Interviewer: The target is a carboxymuconolactone decarboxylase-like domain-containing protein from Bacillota: MNRESHTTTEQHLGRYKKGVGTYEEKMPAFSRTYNEFTDQCFKDGALSKKQKHLMALGMSVYAQDEYCIIYHTKGCVDHGASEEELLETIAVATAFGSGAAFSQGATLVQEAFGEFAKELQ

The starting nanobody, numbered sequentially along its chain, is: QLQLVESGGGLVQPGGSLRLSCEASGFTIDDYEMGWYRQAPGKQRELVAFIRPAGTANYADSVKGRFTISRDNAKNTVYLQMNSLRPEDTAIYYCAAEKFGFFGFYDYWGKGTPVTVSS

Co-folded model of the target and the binder:
Amino acid sequence: MNRESHTTTEQHLGRYKKGVGTYEEKMPAFSRTYNEFTDQCFKDGALSKKQKHLMALGMSVYAQDEYCIIYHTKGCVDHGASEEELLETIAVATAFGSGAAFSQGATLVQEAFGEFAKELQ
Amino acid sequence: QLQLVESGGGLVQPGGSLRLSCEASGFTIDDYEMGWYRQAPGKQRELVAFIRPAGTANYADSVKGRFTISRDNAKNTVYLQMNSLRPEDTAIYYCAAEKFGFFGFYDYWGKGTPVTVSS
Repeated sequence: MNRESHTTTEQHLGRYKKGVGTYEEKMPAFSRTYNEFTDQCFKDGALSKKQKHLMALGMSVYAQDEYCIIYHTKGCVDHGASEEELLETIAVATAFGSGAAFSQGATLVQEAFGEFAKELQ
Repeated sequence: QLQLVESGGGLVQPGGSLRLSCEASGFTIDDYEMGWYRQAPGKQRELVAFIRPAGTANYADSVKGRFTISRDNAKNTVYLQMNSLRPEDTAIYYCAAEKFGFFGFYDYWGKGTPVTVSS
């Protein structure tokens, strides 16, 4: 079975890229301003970019926002977070969100990490 | 105005080497995943190598051990060192930058630099 062809991560990324691209095309000033705002949120500072993405991943898992889960899992991988750091982030989110957060962490976060950390073939 | 400009392509004999450069202007590459793609005539564009913001590089199997991608964020430039070139490496090579924005995906492409490997 080829997981890469039909994974939830791949489906959500496709919907997200299409929807956001259409919105940006129609609302360029709003989209630009919002991207600049989020860029400021995730700059290196007292917390590194990695730490900020791990924090946002935990919030996304708690909030049950699957698009943000995928987005911040990618941010974590891009900025050098380990699998262990993601697992601990899921554990923290589970302390607040119970089984609902755990279900997202145990499935979508682990799937997305596997996808984004994969090497080229 | 935001752009990526590739350089360093040309004609080279089999077994030779080339170093491609890609300089970004109008934005900084620090948070971007940077990649090199290539497209031979009549073929689909394929990803050759990419490098994450944190510096981890990944390569297509067809170029592993021969090509090296690197980034110099201070010079806003990404490189592709191509060694042991083969005729099948002949293509137009494109630099690309990708970043996940919260309300947008930034996806910039260069115009390409041709590489020909032949006797």

All structures and binding outcomes here are computed predictions rather than measurements.

What happens with Pro53→Leu in CDR2 and Phe105→Arg in CDR3?

Designer: Predicted affinity falls. In the starting design, Pro53 rests against the target's Asp78 and His79, and Phe105 against its Tyr16 and Lys17. The variant cannot be placed reliably, so neither edit can be singled out. The starting design remains the incumbent.

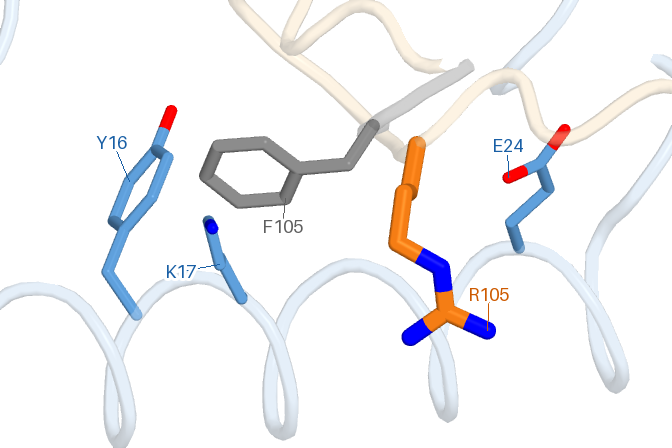
Phe105→Arg beside target Tyr16, Lys17 and Glu24, with the old side chain gray, the new one orange and target residues blue. These views use one predicted model apiece and draw its polar contacts as dashes; a bond that most other predictions lack is treated as absent in the text.

Interviewer: What about Phe100→Leu and Phe103→Met, both in CDR3?

Designer: This variant is predicted to bind more tightly and becomes the incumbent. Leu100 keeps target Tyr71 and Lys74 while trading Leu13 for Tyr16 and Lys17. Met103 retains the backbone hydrogen bond to target Asn35 and extends its packing from Tyr34 to Tyr23, Phe30, Ser31 and Asn35. A flexible side chain may fit this aromatic patch better than a rigid ring, though the credit belongs to the pair.

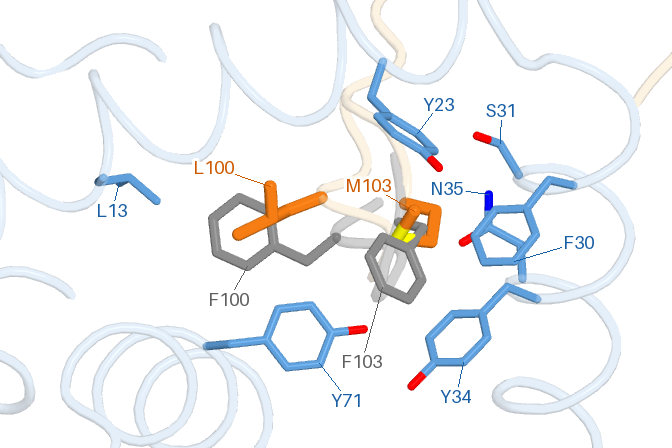
Phe100→Leu and Phe103→Met among target Leu13, Tyr23, Phe30, Tyr34 and Tyr71.

Interviewer: And Phe50→Val with Ala54→His, in CDR2?

Designer: The pair is predicted to be deleterious and is dropped. Val50 still meets target Leu120. His54 keeps alanine's backbone bond to target Asp78 and adds contacts with Asp78 and Gly80. Elsewhere, binder Asp61 loses target Gln121 and binder Leu100 loses target Lys74, which may outweigh the local gain.

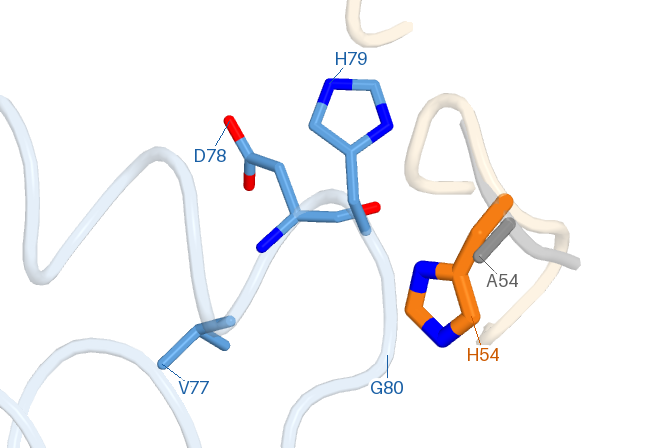
Ala54→His beside target Val77, Asp78, His79 and Gly80.

Interviewer: How does Lys99→Arg in CDR3 fare?

Designer: It is predicted to bind more weakly, so the incumbent stays. Lysine only grazes target Asp39, whereas arginine forms a salt bridge with it. But the binder loses Asp61's backbone bond to target Gln121, Leu100's contact with target Lys74 and Met103's packing against target Asn35. A new salt bridge need not improve the interface as a whole.

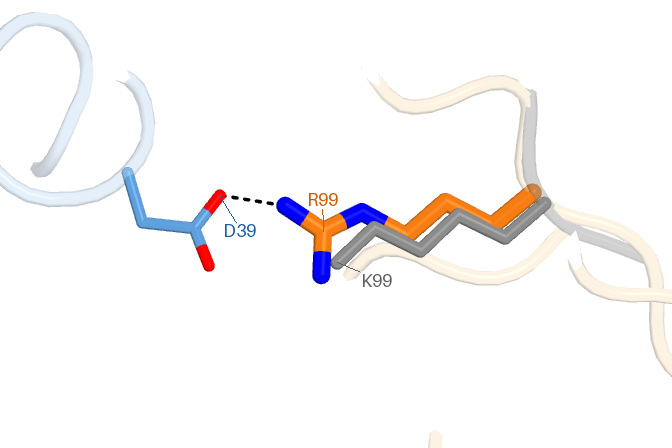
Lys99→Arg beside target Asp39.

Interviewer: What of Pro53→Arg with Phe102→Trp in CDR3?

Designer: Predicted affinity falls sharply, and neither edit is kept. The incumbent's Phe102 nestles among target Tyr34, Thr38, Cys68 and Tyr71, its backbone bonding to Tyr16 and Tyr71. Tryptophan may be too large there, or CDR2 may need proline's rigidity. With no dependable model of this complex, both remain guesses.

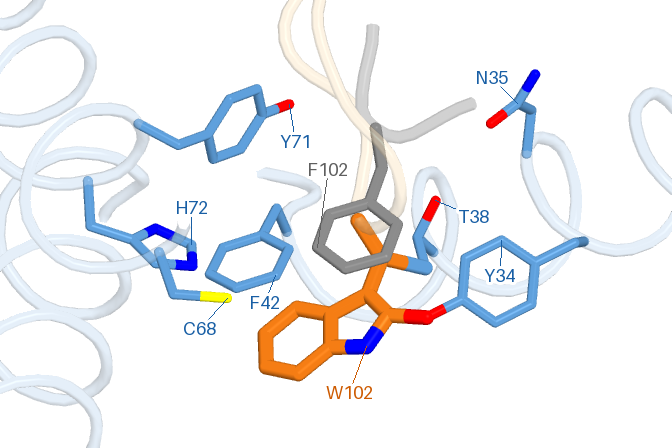
Phe102→Trp among target Tyr34, Thr38, Phe42, Cys68 and Tyr71.

Interviewer: Suppose the edits are Met103→Phe and Phe105→Leu?

Designer: They are predicted to be deleterious, leaving the incumbent unchanged. Phe103 covers most of methionine's patch and adds a backbone bond to target Ser31, so a ring can reach that patch too. Leu105 gives up packing against target Lys17 for a backbone bond to Glu24. Farther away, binder Arg52 loses target Val77 and Asp78, so the cost may be spread out.

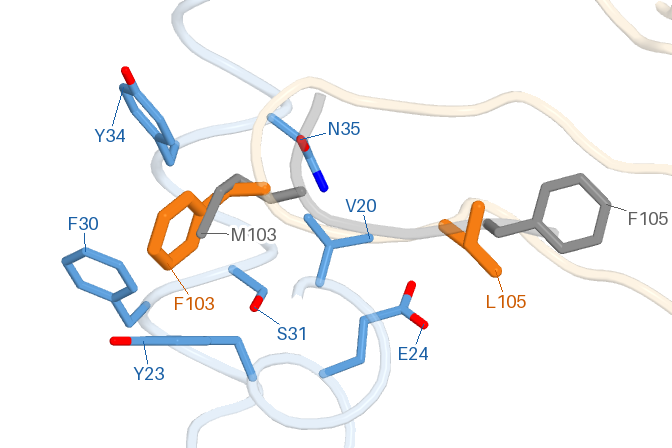
Met103→Phe and Phe105→Leu near target Tyr23, Glu24, Phe30, Ser31 and Tyr34.

Interviewer: What does Arg52→Gln do in CDR2?

Designer: The variant is predicted to bind much more weakly and is set aside. Arg52 lies along target Val77 and Asp78 and hydrogen-bonds to the backbone of Phe116. With glutamine, no trustworthy binding mode emerges. This lone edit suggests that arginine's reach and hydrogen-bonding tip help anchor the binder.

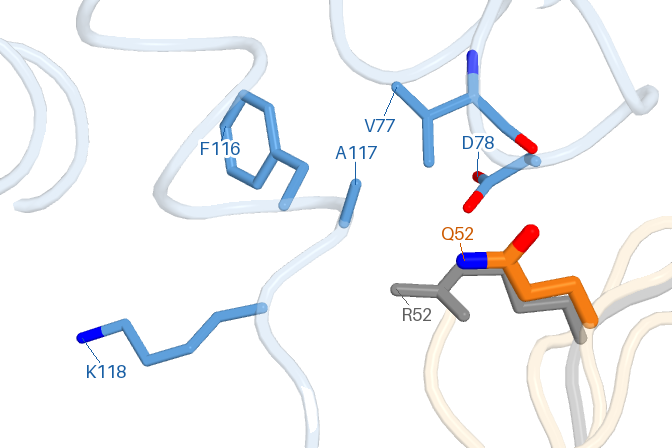
Arg52→Gln near target Val77, Asp78 and Phe116.

Interviewer: And Arg52→Asn together with Met103→Phe?

Designer: Predicted affinity falls, so the incumbent holds. The complex is too uncertain to show new contacts. Asparagine is probably too short to span target Val77 and Phe116 as arginine does, but its effect cannot be separated from replacing binder Met103.

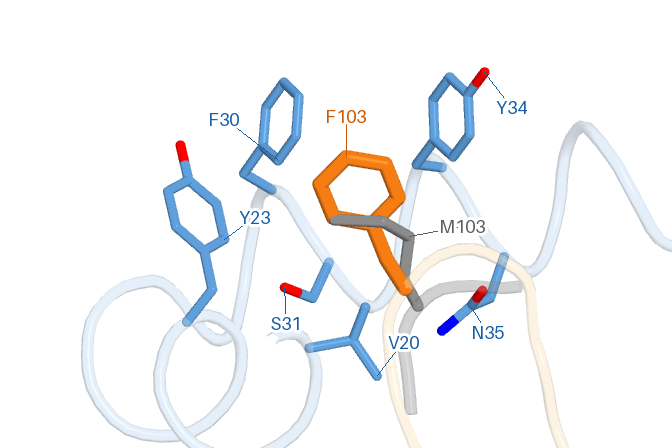
Met103→Phe among target Tyr23, Phe30, Ser31, Tyr34 and Asn35.

Interviewer: How about Leu100→Arg and Tyr106→Phe in CDR3?

Designer: Together they are predicted to be strongly deleterious and are discarded. One puts a charge where leucine meets target Tyr16, Lys17, Tyr71 and Lys74. The other removes the hydroxyl that bonds to target Asn35. Either could hurt, but the variant has no reliable placement to tell us which.

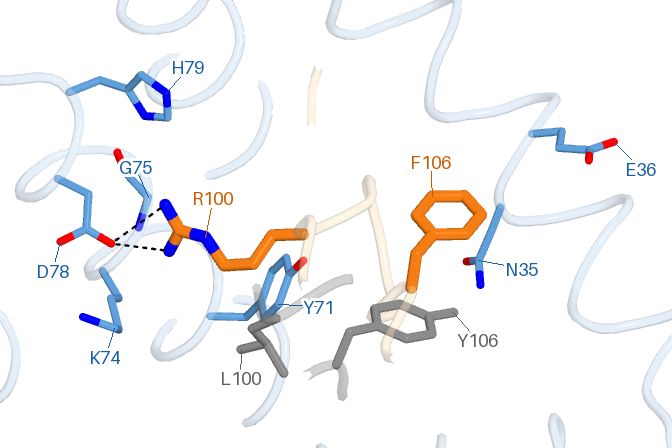
Leu100→Arg and Tyr106→Phe with target Asn35, Tyr71, Lys74 and Asp78.

Interviewer: What comes of Lys99→Arg, Gly101→Tyr and Tyr106→Arg, all in CDR3?

Designer: Predicted affinity rises, and all three enter the incumbent. Arg99 forms a salt bridge with target Asp39. Tyr101 leans on target Asn35, which glycine only brushes. Arg106 exchanges tyrosine's hydrogen bond to target Asn35 for a salt bridge with Glu24. The arginines plausibly complement these acidic residues, despite some lost packing at binder Leu100 and Met103. Since Lys99→Arg alone lowers predicted affinity, the gain appears to need at least one of its companions.

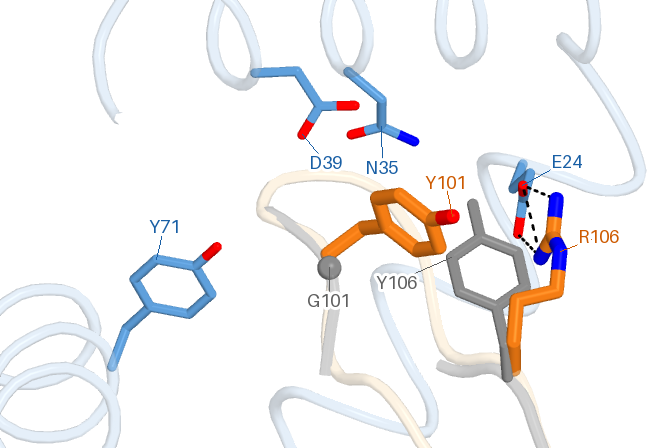
Gly101→Tyr and Tyr106→Arg near target Glu24, Asn35, Asp39 and Tyr71.

Interviewer: What about Asp31→Gly in CDR1 and Ala97→Gly in CDR3?

Designer: That variant is predicted to bind more weakly and is not kept. Gly31 loses aspartate's salt bridge with target Lys49, while position 97 has no lasting target contact either way. The missing charge pair is a likely cost, and the glycines may also loosen the loops. Gains elsewhere in CDR3 apparently do not compensate.

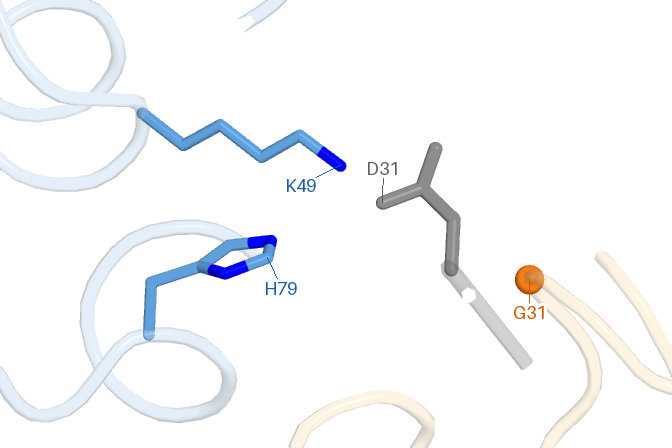
Asp31→Gly near target Lys49 and His79.

Interviewer: And Leu100→Arg by itself?

Designer: Predicted affinity falls, so leucine stays. Arginine leaves target Tyr16 and Tyr71 for Leu13, and the salt bridge from binder Glu98 to target Lys17 disappears. A compact nonpolar residue seems better suited between these tyrosines than a positive charge close to the target's lysines.

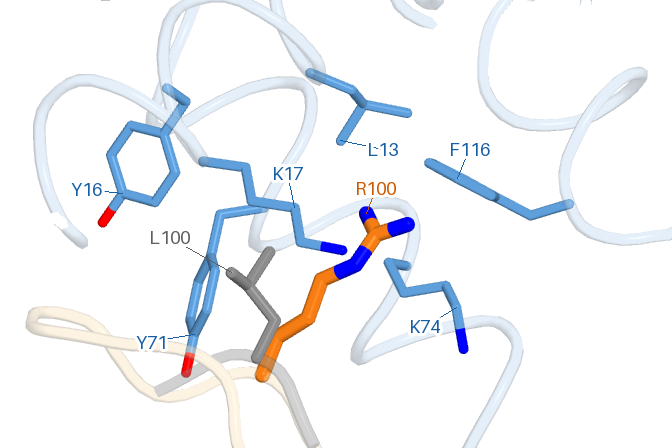
Leu100→Arg among target Leu13, Tyr16, Lys17, Tyr71 and Lys74.

Interviewer: What follows from Arg52→Gln and Asn58→Val in CDR2, plus Gly104→Ala in CDR3?

Designer: Predicted affinity drops steeply, and the incumbent stands. Gln52 touches target Asp78 and Leu120 but loses Val77 and the bond to Phe116. Val58 keeps target Glu119 and adds Leu120, while Ala104, like glycine, only skims target Val20, Glu24 and Asn35. The binder's framework residues Leu47 and Asp61 lose packing against the target's tail. Arg52→Gln is the leading suspect, given its earlier result alone.

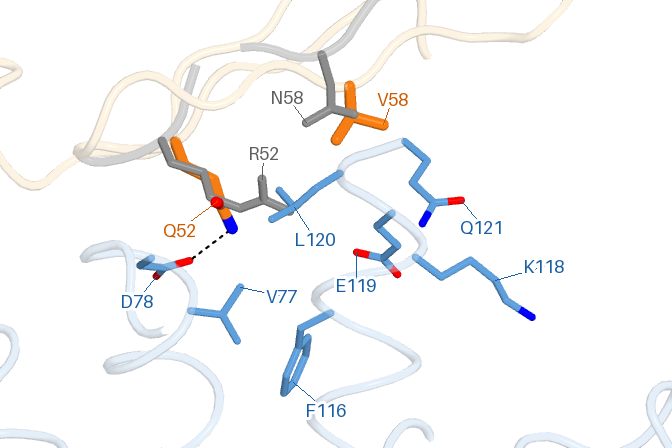
Arg52→Gln and Asn58→Val near target Val77, Asp78, Phe116, Glu119 and Leu120.

Interviewer: How do Pro53→Arg and Gly104→Ile fare?

Designer: The variant is predicted to bind far more weakly and goes no further. Its position on the target is unresolved. Branched isoleucine might crowd target Val20, Glu24 and Asn35, but losing proline's fit against target Asp78 and His79 could equally be responsible.

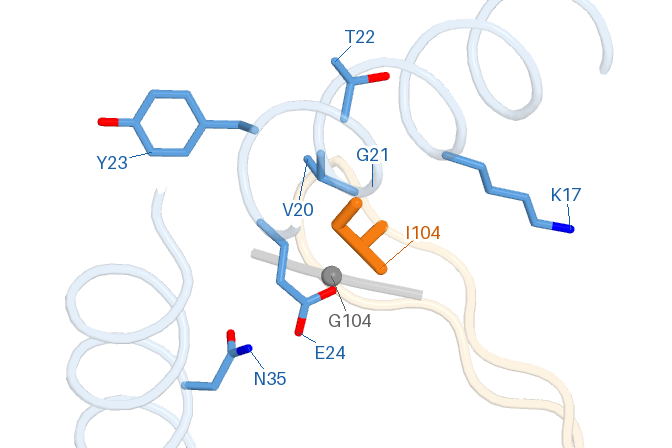
Gly104→Ile, with the variant laid onto the incumbent's pose, near target Val20, Glu24 and Asn35.

Interviewer: What about Asn58→Met with Arg106→Glu?

Designer: These edits are predicted to be strongly deleterious, and both are dropped. Met58 touches target Glu119 just as asparagine does. Glu106 loses the salt bridge with target Glu24 and finds no stable partner, while binder Leu47 and Phe50 lose target Leu120. Reversing the charge beside an acidic residue is a plausible cause, though it is not isolated here.

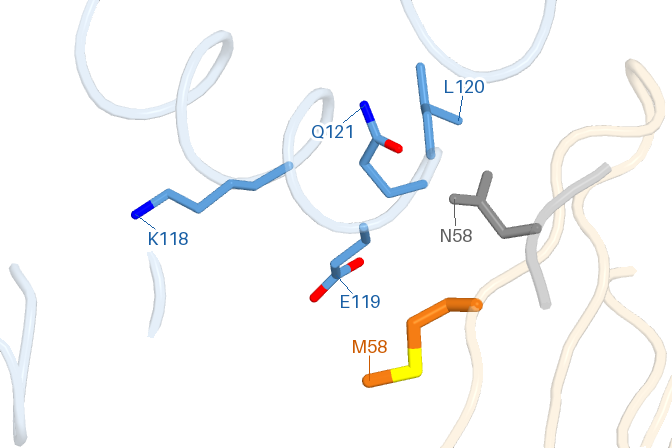
Asn58→Met beside target Lys118, Glu119, Leu120 and Gln121.

Interviewer: And Gly104→Ser?

Designer: It is predicted to be beneficial and joins the incumbent. Where glycine makes only glancing contact, serine hydrogen-bonds to target Glu24 and Asn35. Binder Phe102 also gains target Phe42, although binder Glu98 loses its salt bridge with target Lys17. A small hydroxyl-bearing side chain seems to reach the polar neighbors without crowding them.

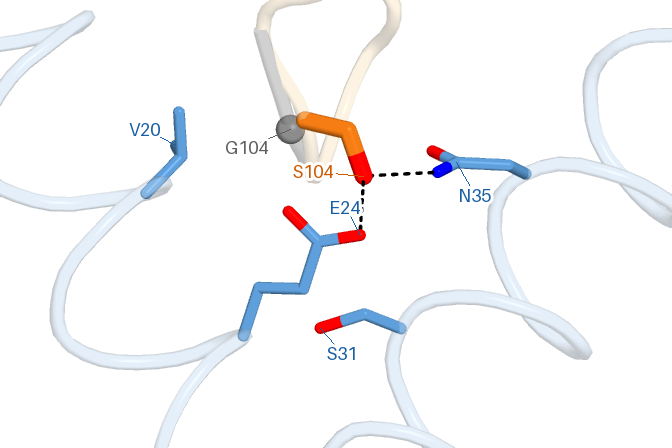
Gly104→Ser among target Val20, Glu24, Ser31 and Asn35.

Interviewer: What happens with Phe102→Met and Met103→Ile?

Designer: Predicted affinity falls a long way, so neither is carried forward. Met102 keeps the backbone bonds and target Tyr34, Thr38 and Tyr71, but loses Phe42 and His72. Ile103 meets the same target residues as methionine. These modest contact changes do not explain so large a drop.

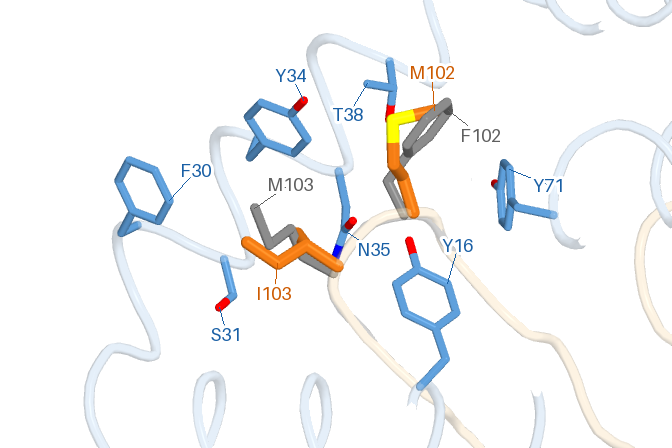
Phe102→Met and Met103→Ile among target Phe30, Tyr34, Asn35, Thr38 and Tyr71.

Interviewer: And Tyr59→Leu in CDR2 with Phe102→Ile?

Designer: This variant is predicted to bind more tightly and becomes the incumbent. Position 59 hardly reaches target Leu120 with either residue. Ile102 keeps the backbone bonds and adds packing against target Asn35. It too loses target Phe42 and His72, so those contacts look dispensable. Binder Leu100 regains target Lys74, and binder Met103 regains target Tyr23. Isoleucine may let the loop settle better, but Leu59 could contribute indirectly.

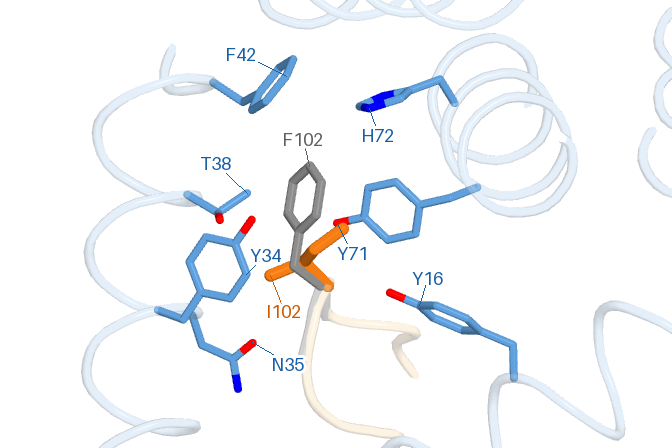
Phe102→Ile among target Tyr34, Asn35, Thr38, Phe42, Tyr71 and His72.

Interviewer: Which design is best overall?

Designer: This incumbent, which has a confidently modelled interface and is predicted to bind far more tightly than the start. It carries Tyr59→Leu, Lys99→Arg, Phe100→Leu, Gly101→Tyr, Phe102→Ile, Phe103→Met, Gly104→Ser and Tyr106→Arg.

Its sequence is: QLQLVESGGGLVQPGGSLRLSCEASGFTIDDYEMGWYRQAPGKQRELVAFIRPAGTANLADSVKGRFTISRDNAKNTVYLQMNSLRPEDTAIYYCAAERLYIMSFRDYWGKGTPVTVSS

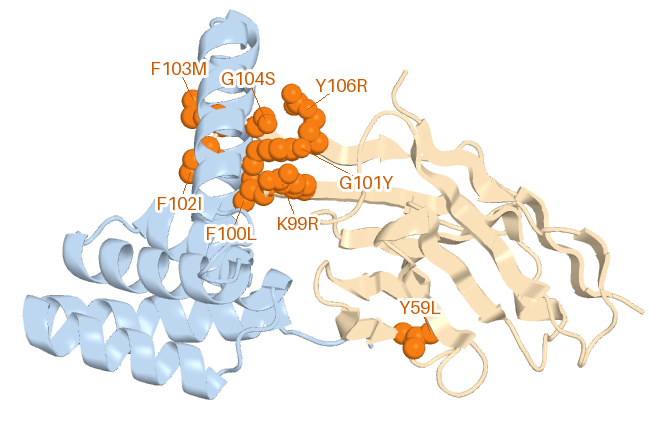
The whole final complex, with the target pale blue, the binder pale orange and side chains that differ from the start as orange spheres.

Interviewer: So what does this target want from a binder?

Designer: The predictions favor a CDR3 that fits nonaromatic, hydrophobic side chains against the target's aromatic-rich helices: Leu100 at target Tyr16 and Tyr71, Ile102 at target Tyr34 and Thr38, and Met103 at target Tyr23 and Phe30. Shape seems to matter, since other hydrophobic combinations fare worse. Around that core, they favor a small polar Ser104 and an aromatic Tyr101 at target Asn35, with Phe105 against target Lys17. They also favor complementary charges: binder Arg99, Arg106 and Asp31 opposite target Asp39, Glu24 and Lys49, respectively. Of the retained edits, only Gly104→Ser shows a predicted benefit alone.

Outside CDR3, the predictions favor keeping the long Arg52 that reaches target Phe116, and Pro53 and Ala54 at target Asp78 and His79. Binder Leu47, Phe50, Asn58 and Asp61 hold the target's tail. They disfavor shortening Arg52 or placing arginine at 100. On the weaker evidence of combined edits, they also disfavor replacing Pro53 or Asp31, an acid at 106, tryptophan at 102 and nonpolar side chains at 104.